# Minibinder mutations against a bacterial MaoC family dehydratase

Target, a bacterial MaoC family dehydratase: MTEILITDDDLAWVGRELEFVSDVVTESQVRQFVAATDDYHPAYDGESADELGIEHIAPPMLYYGITRPWVGLDGYADDGTVLHQRPLVGTGQAMGGTLSVEWIRPLHVGDRLRGVRTLASLEEKQGSRMRFALAVWNTEYRDQNGELVIREQYEQILF

Starting minibinder: MFRFLFGDTLIVAPKLKIRKDKPDPLRILNQFVGYSIAEALGLDPLGKNAKARGEKIGRPVKSIEVEIEEDDEENTITVSVEFEFAPKKES

A model of the two together, with the target as the first chain:
């Protein structure tokens, strides 16, 4: 009899919603992100955007840096994954898969994102060397007015 | 067997998939790569947890590998950034 990889306690996570609220997007955060990524564009600077008559936006990937769970040292496992934010399948180890992102509208300075992350499915898969569970997480990020800004899907490998 | 495959080796490999018909898709991929590298090196001020995460991992990055793949049927482009960390040293 093959040992059960995904338990009933693990399956209870399916449909569970996790919430996170980001900091407000500031010009300082945008400047820091631009400097860290070396990706300068006049749209990312309010004065330059105004001078050129183009929309002042945050860089598309800035949301990724500000929507991380706020945890301290005790919130991380030894491999750098965040504890308590997922089912502990098998040995409790996790590996990141594909992140897919859809921007409904650009992010702007002054926005504040509320993310609702839902475990859409948790299914056993057979890999070339071992069984694993594939967790599919869907997240919707809404602004301060409740309007959808970003959808993402994240595949997570649990083993 | 699992001990040797997973014991002292830590690999972190974030991956981003986007549609190619986005405005300026290479800029988005470059932002993801640049941010991922800054975060892995503990240099990202926006990564408010990067210091705690770095202390928990407790090892420097040994190697970085970036791969870009296109899928014409899905009309997508994917970037993978693979970080291999050095073994944890005793203190």
């Amino acid at each position: 009899m093959t040992e059960i990889l995904i338990t009933d306690d693990d399956l209870a996570w399916v449909g569970r919603e996790l919430e996170f609220v980001s900091d407000v997007v500031t010009e300082s955060q945008v400047r820091q992100f631009v400097a860290a990524t070396d990706d300068y564009h006049p749209a990312y600077d309010g004065e330059s955007a105004d001078e050129l008559g183009i929309e002042h936006i945050a860089p598309p990937m800035l949301y990724y840096g500000i929507t991380r769970p706020w945890v301290g040292l005790d919130g991380y496992a030894d491999d750098g994954t965040v504890l308590h934010q997922r089912p502990l399948v098998g040995t409790g180890q996790a590996m990141g898969g594909t992140l897919s992102v859809e921007w409904i509208r650009p992010l702007h300075v002054g926005d504040r994102l509320r993310g609702v992350r839902t475990l859409a499915s948790l299914e056993e898969k057979q890999g070339s060397r071992m069984r694993f569970a594939l967790a599919v997480w869907n997240t919707e990020y809404r602004d301060q007015n409740g309007e959808l800004v970003i959808r993402e899907q994240y595949e997570q490998i649990l083993f | 067997m699992f001990r040797f495959l997973f014991g002292d080796t830590l690999i972190v490999a974030p991956k981003l998939k986007i549609r190619k018909d986005k405005p300026d898709p290479l800029r988005i991929l470059n932002q993801f790569v640049g941010y991922s590298i800054a975060e892995a090196l503990g240099l990202d001020p926006l990564g408010k947890n990067a210091k705690a995460r770095g202390e928990k991992i407790g090892r420097p990055v040994k190697s970085i590998e970036v791969e870009i793949e296109e899928d014409d049927e899905e009309n997508t482009i994917t970037v993978s950034v693979e970080f291999e960390f050095a073994p944890k040293k005793e203190s």

All structures and effects on binding described here were predicted computationally, not measured.

## 1. K15S+V66I

K15S+V66I was predicted to leave the binder about as potent as the starting design, which remained the template (the best design so far). In the binder's second strand, S15 reproduced lysine's contact with target T98 and its backbone hydrogen bond to target L99, suggesting that the charge was dispensable. Position 66, in the third strand, had no stable target contact with either side chain.

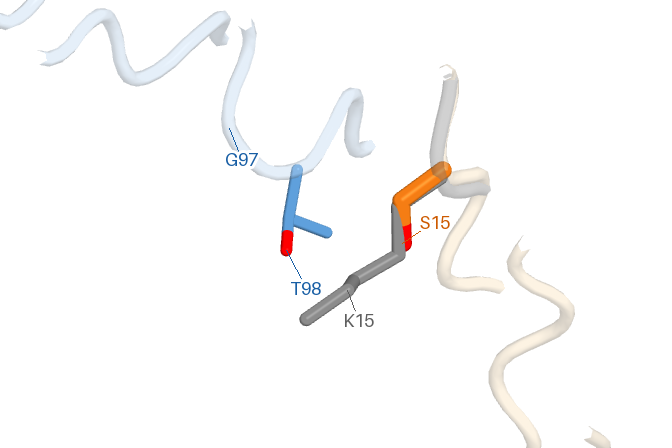
K15S is shown near target G97 and T98, with the old side chain gray, the new one orange and target residues blue. In every panel, a dashed line is a polar contact in that particular model; a bond that most other predictions lack is treated as absent in the text.

## 2. L16W+I28V

Swapping in L16W+I28V gave a much weaker predicted binder. In the template, strand residue L16 lay against target M61 and L99, while I28 in the first helix met target P60, M61 and W103. The candidate could not be placed reliably. Tryptophan may have crowded this hydrophobic patch, or the shorter valine may have underfilled it.

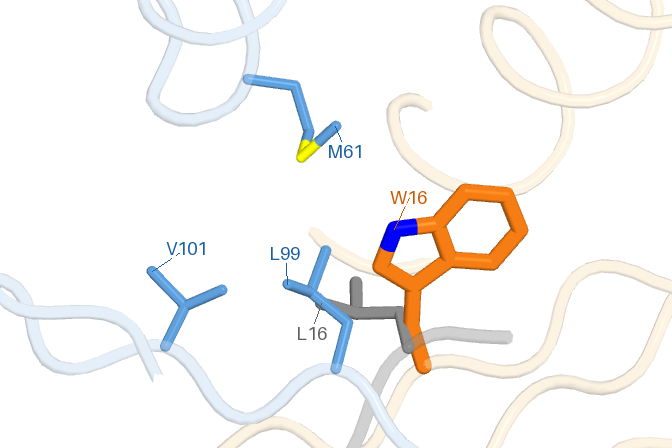
L16W is shown with target M61, L99 and V101.

## 3. F32H+N49I

Carrying F32H+N49I, the binder was expected to attach less firmly. In the first helix, F32 had contacted target M61 and Y64, whereas the more polar histidine reached only M61. Binder loop residue N49 had hydrogen-bonded to target Y76 and the P69 backbone. Isoleucine, lacking an amide, rested against target R68 and W70 instead. Either loss could have mattered.

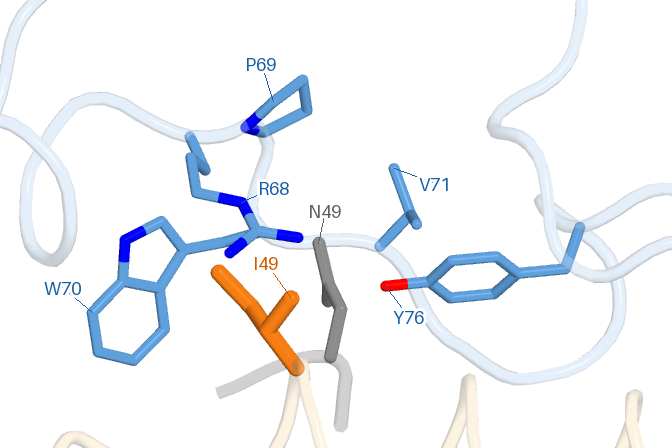
N49I is shown with target R68, P69, W70, V71 and Y76.

## 4. E39W+R53Y

After E39W+R53Y, the binder showed a loss in computed affinity. E39, in the first helix, had formed a salt bridge with target R68, and tryptophan made no lasting contact in its place. In the second helix, Y53 kept arginine's contact with target Y76 but lost the hydrogen bond to the target's G80 backbone. Aromatic bulk apparently did not compensate for the missing polar interactions.

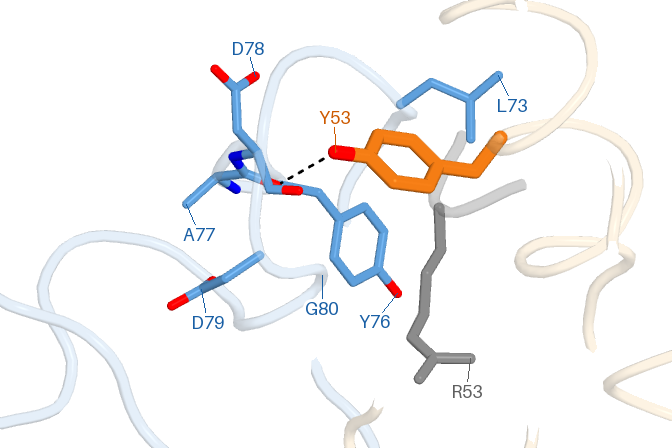
R53Y is shown beside the target stretch from L73 to G80.

## 5. F2M+N49L

With F2M+N49L, predicted affinity fell below the template's. Neither residue at position 2 engaged the target consistently. L49 touched target R68 but, like isoleucine, gave up asparagine's hydrogen bonds. This suggested that the site favored a polar side chain, although an indirect effect of F2M could not be excluded.

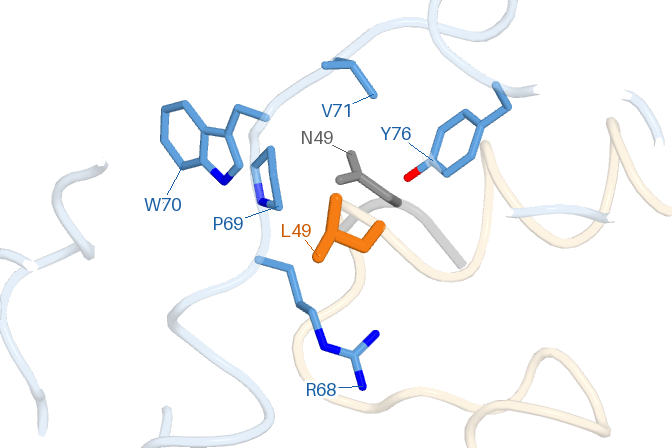
N49L is shown with target R68, P69, W70, V71 and Y76.

## 6. R27I+R53L

R27I+R53L rendered the binder less potent in the prediction. R27, in the first helix, had lain against target H41 and formed a salt bridge with target D39; isoleucine only grazed D39 and Y44. L53 merely brushed target G80, without the hydrogen bond. A new salt bridge between binder K56 and target D78 seemingly did not make up for the two arginines.

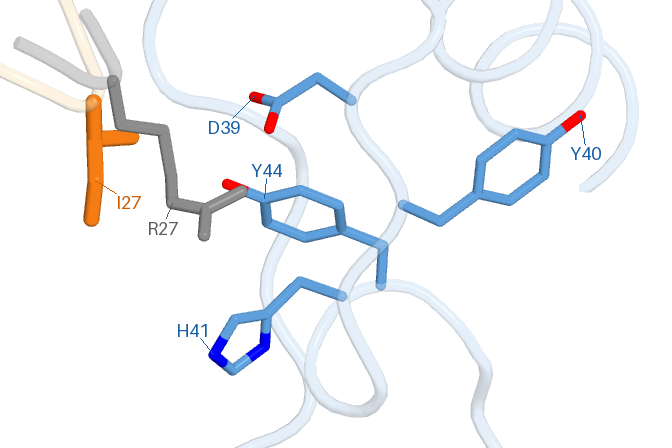
R27I is shown with target D39, Y40, H41 and Y44.

## 7. R27L+K56L

Swapping in R27L+K56L left a far weaker predicted binder, with no dependable bound structure. In the template's second helix, K56 ran along target L73, Y76, A77 and D78 and hydrogen-bonded to the Y76 backbone. Leucine side chains could supply neither that bond nor the salt bridge from position 27, so the candidate probably lost polar anchors in both helices.

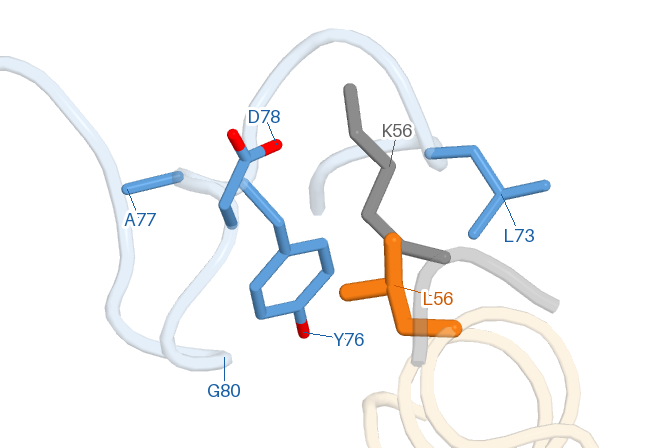
K56L is shown with target L73, Y76, A77, D78 and G80.

## 8. L16N+F32K

Carrying L16N+F32K, the binder was predicted to attach much less firmly, and its position on the target was uncertain. L16 and F32 had both covered target M61. Placing an amide and a charge against that nonpolar side chain would plausibly cost hydrophobic contact and make shedding water harder.

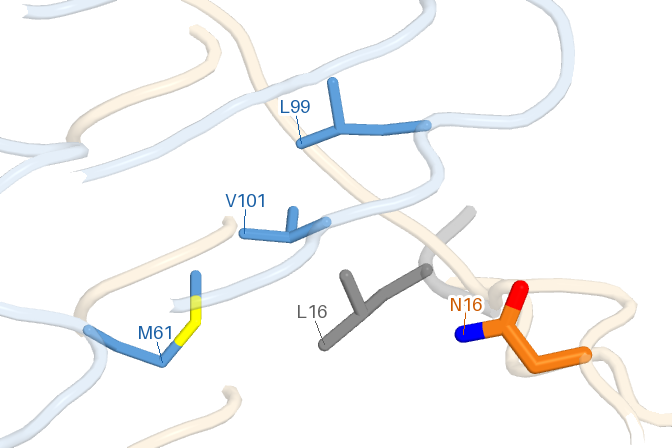
L16N is shown with target M61, L99 and V101, the candidate superimposed on the template's pose.

## 9. R27K+F32Y

After R27K+F32Y, modelled affinity was lower than the template's. K27 preserved the salt bridge with target D39, and Y32 still contacted target M61 and Y64. Along the binder's strands, L10 lost target D79 and K15 lost target T98, though other contacts formed. These shifts did not clearly explain the decline.

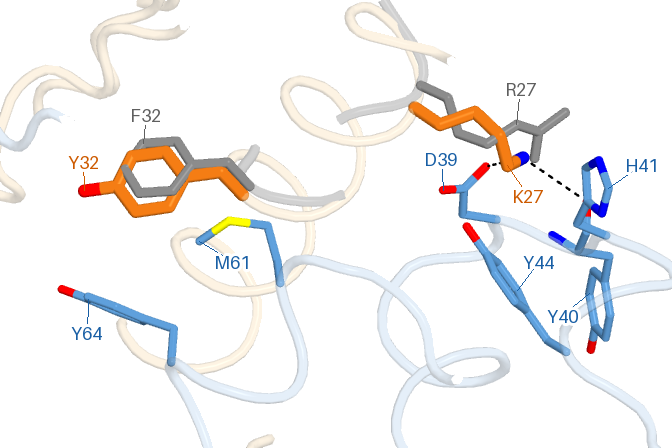
R27K and F32Y are shown with target D39, Y40, H41, Y44, M61 and Y64.

## 10. F2S+Q31L

With F2S+Q31L, predicted affinity dropped sharply, and no reliable complex emerged. Q31, in the first helix, had nestled against target F33, P59 and M61 while hydrogen-bonding to target D39, Y44 and the M61 backbone. Leucine could not sustain that network, making it the likelier cause, since F2 had no regular target contact.

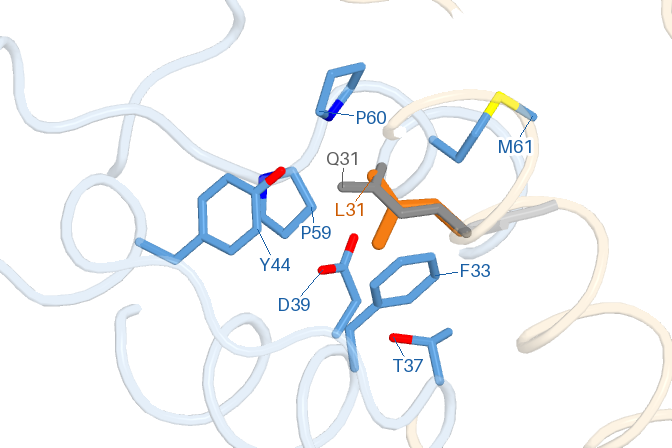
Q31L is shown with target F33, T37, D39, Y44, P59, P60 and M61.

## 11. N49Q+R53F

N49Q+R53F was predicted to make the binder less potent. Q49 still touched target Y76, but its longer side chain did not reproduce asparagine's hydrogen bonds. F53 contacted target G80 without bonding to its backbone. Polarity alone therefore seemed insufficient at position 49, where reach might also have mattered.

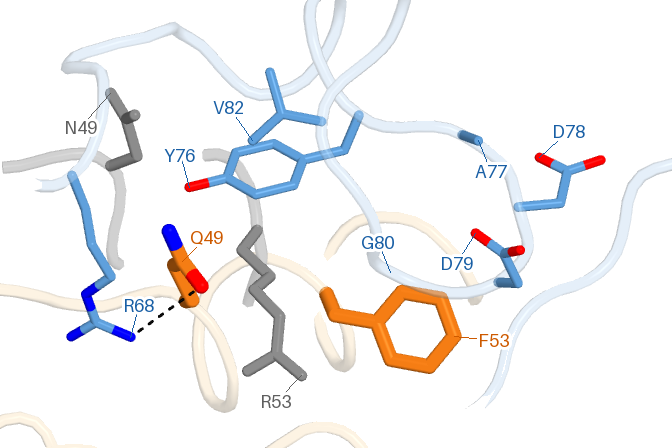
N49Q and R53F are shown with target R68, Y76 through G80 and V82, the template superimposed on the new pose.

## 12. Y35Q+R53L

Swapping in Y35Q+R53L produced a much weaker binder by prediction. Y35, in the first helix, had spanned target F33, Y64 and G65, while glutamine retained only F33. L53 met target L73 and Y76 but lacked the bond to G80. R53L had accompanied a smaller decline in candidate 6, which hinted that the tyrosine ring was important.

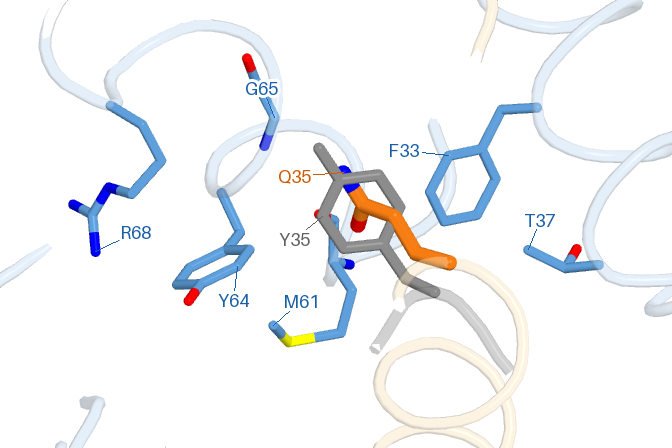
Y35Q is shown with target F33, T37, M61, Y64, G65 and R68.

## 13. K48F+R53E

Carrying K48F+R53E, the binder was expected to hold the target less firmly. Loop residue K48 had formed a salt bridge with target D23 and touched target W70. Neither F48 nor E53 maintained any contact. Glutamate may also have been repelled by the target's acidic D78 and D79.

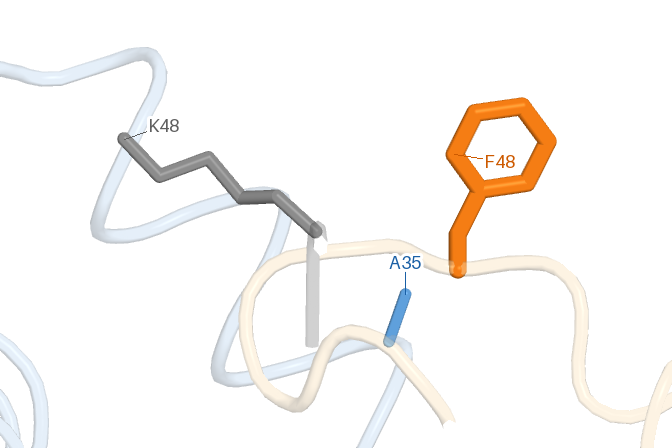
K48F is shown with target A35, the template superimposed on the new pose.

## 14. K15I+G34K

After K15I+G34K, the binder showed a gain in predicted affinity, and this candidate became the template. I15, a β-branched residue suited to strands, kept the contacts with target T98 and L99 and added G97. In the first helix, G34 had only skimmed target A36 and T37, whereas lysine rested on T37 and hydrogen-bonded to its backbone. Binder M1 also paired with the target backbone at G96 and G97, and binder R3 bonded to that of G80. Neither mutation could be credited alone.

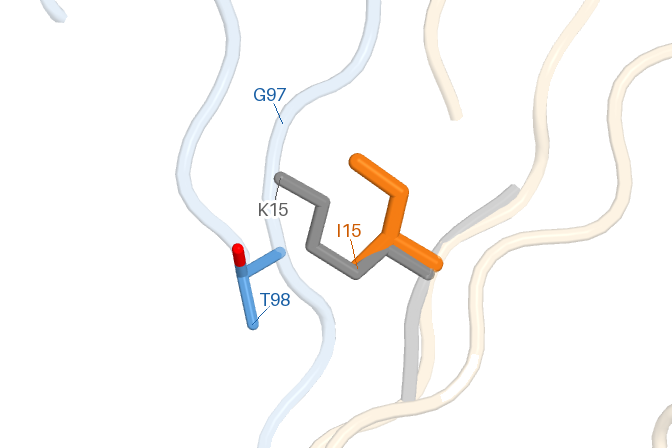
K15I is shown with target G97 and T98.

## 15. Q31Y+K56W

With Q31Y+K56W, computed affinity fell far below the new template's, and the binding mode was unresolved. Large rings replaced Q31, with its bonds to target D39, Y44 and M61, and K56, with its bond to target Y76. As with the earlier leucines, losing closely fitted hydrogen bonds was a plausible cause, perhaps compounded here by crowding.

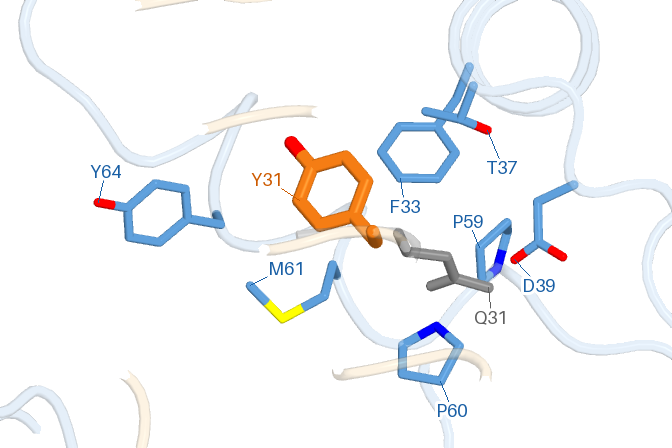
Q31Y is shown with target F33, T37, D39, P59, P60, M61 and Y64.

## 16. K22Q+S36E

K22Q+S36E made the binder more potent than the template in the prediction, and both mutations were kept. Loop residue K22 had scarcely reached target E102 and W103, but glutamine hydrogen-bonded to the W103 backbone. In the first helix, S36 had no persistent contact, while the longer glutamate lay against target Y64 and hydrogen-bonded to it. Binder K48 gained a bond to the target's R68 backbone, and R3 lost its bond to G80. Both new side chains may have contributed.

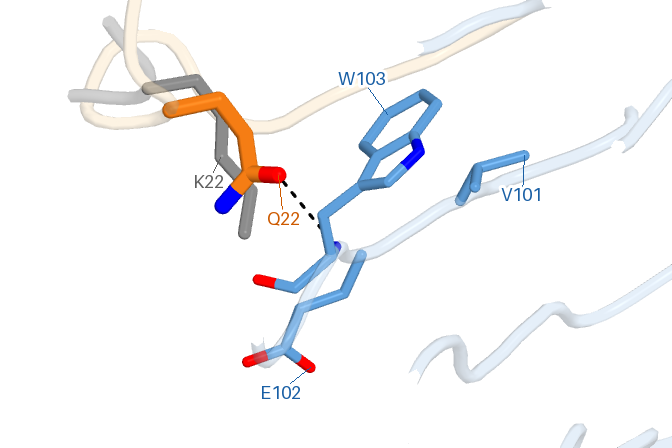
K22Q is shown with target V101, E102 and W103.

## The best design and the target's preferences

The best design carried K15I+K22Q+G34K+S36E. It had a confidently modelled interface and was predicted to bind far better than the starting design.

Final sequence: MFRFLFGDTLIVAPILKIRKDQPDPLRILNQFVKYEIAEALGLDPLGKNAKARGEKIGRPVKSIEVEIEEDDEENTITVSVEFEFAPKKES

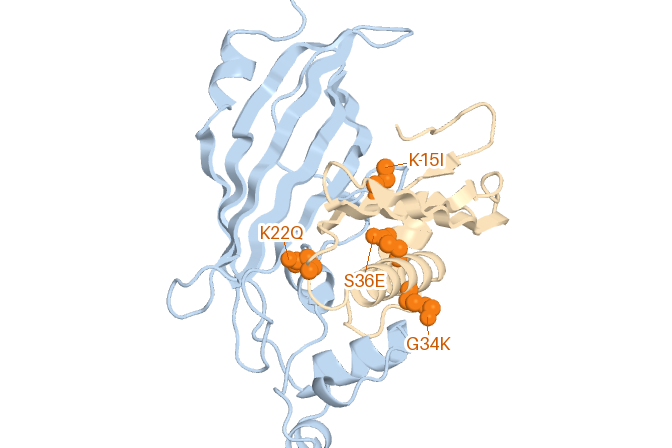
The final complex is shown with the target pale blue, the binder pale orange and the side chains that differ from the start as orange spheres.

Because mutations came in pairs, preferences at single positions remained inferences. The predictions favored a binder strand whose positions 15 and 17 paired with the target backbone at L99 and V101. Beside it, they favored hydrophobic L16, I28 and F32 and aromatic Y35 over the surface formed by target F33, M61, Y64, L99 and W103.

Around that patch, they favored polar side chains of the right reach: Q31 for target D39, Y44 and the M61 backbone, R27 for target D39, and E39 for target R68. Binder K48, N49, R53 and K56 supplied hydrogen bonds along the target from G65 to G80, largely to its backbone.

Predicted gains came with isoleucine at strand position 15 and with Q22, K34 and E36 at positions that had made little or no contact. The predictions argued against replacing established polar anchors with aliphatic or aromatic residues, and against resizing the hydrophobic residues around target M61 or making them polar.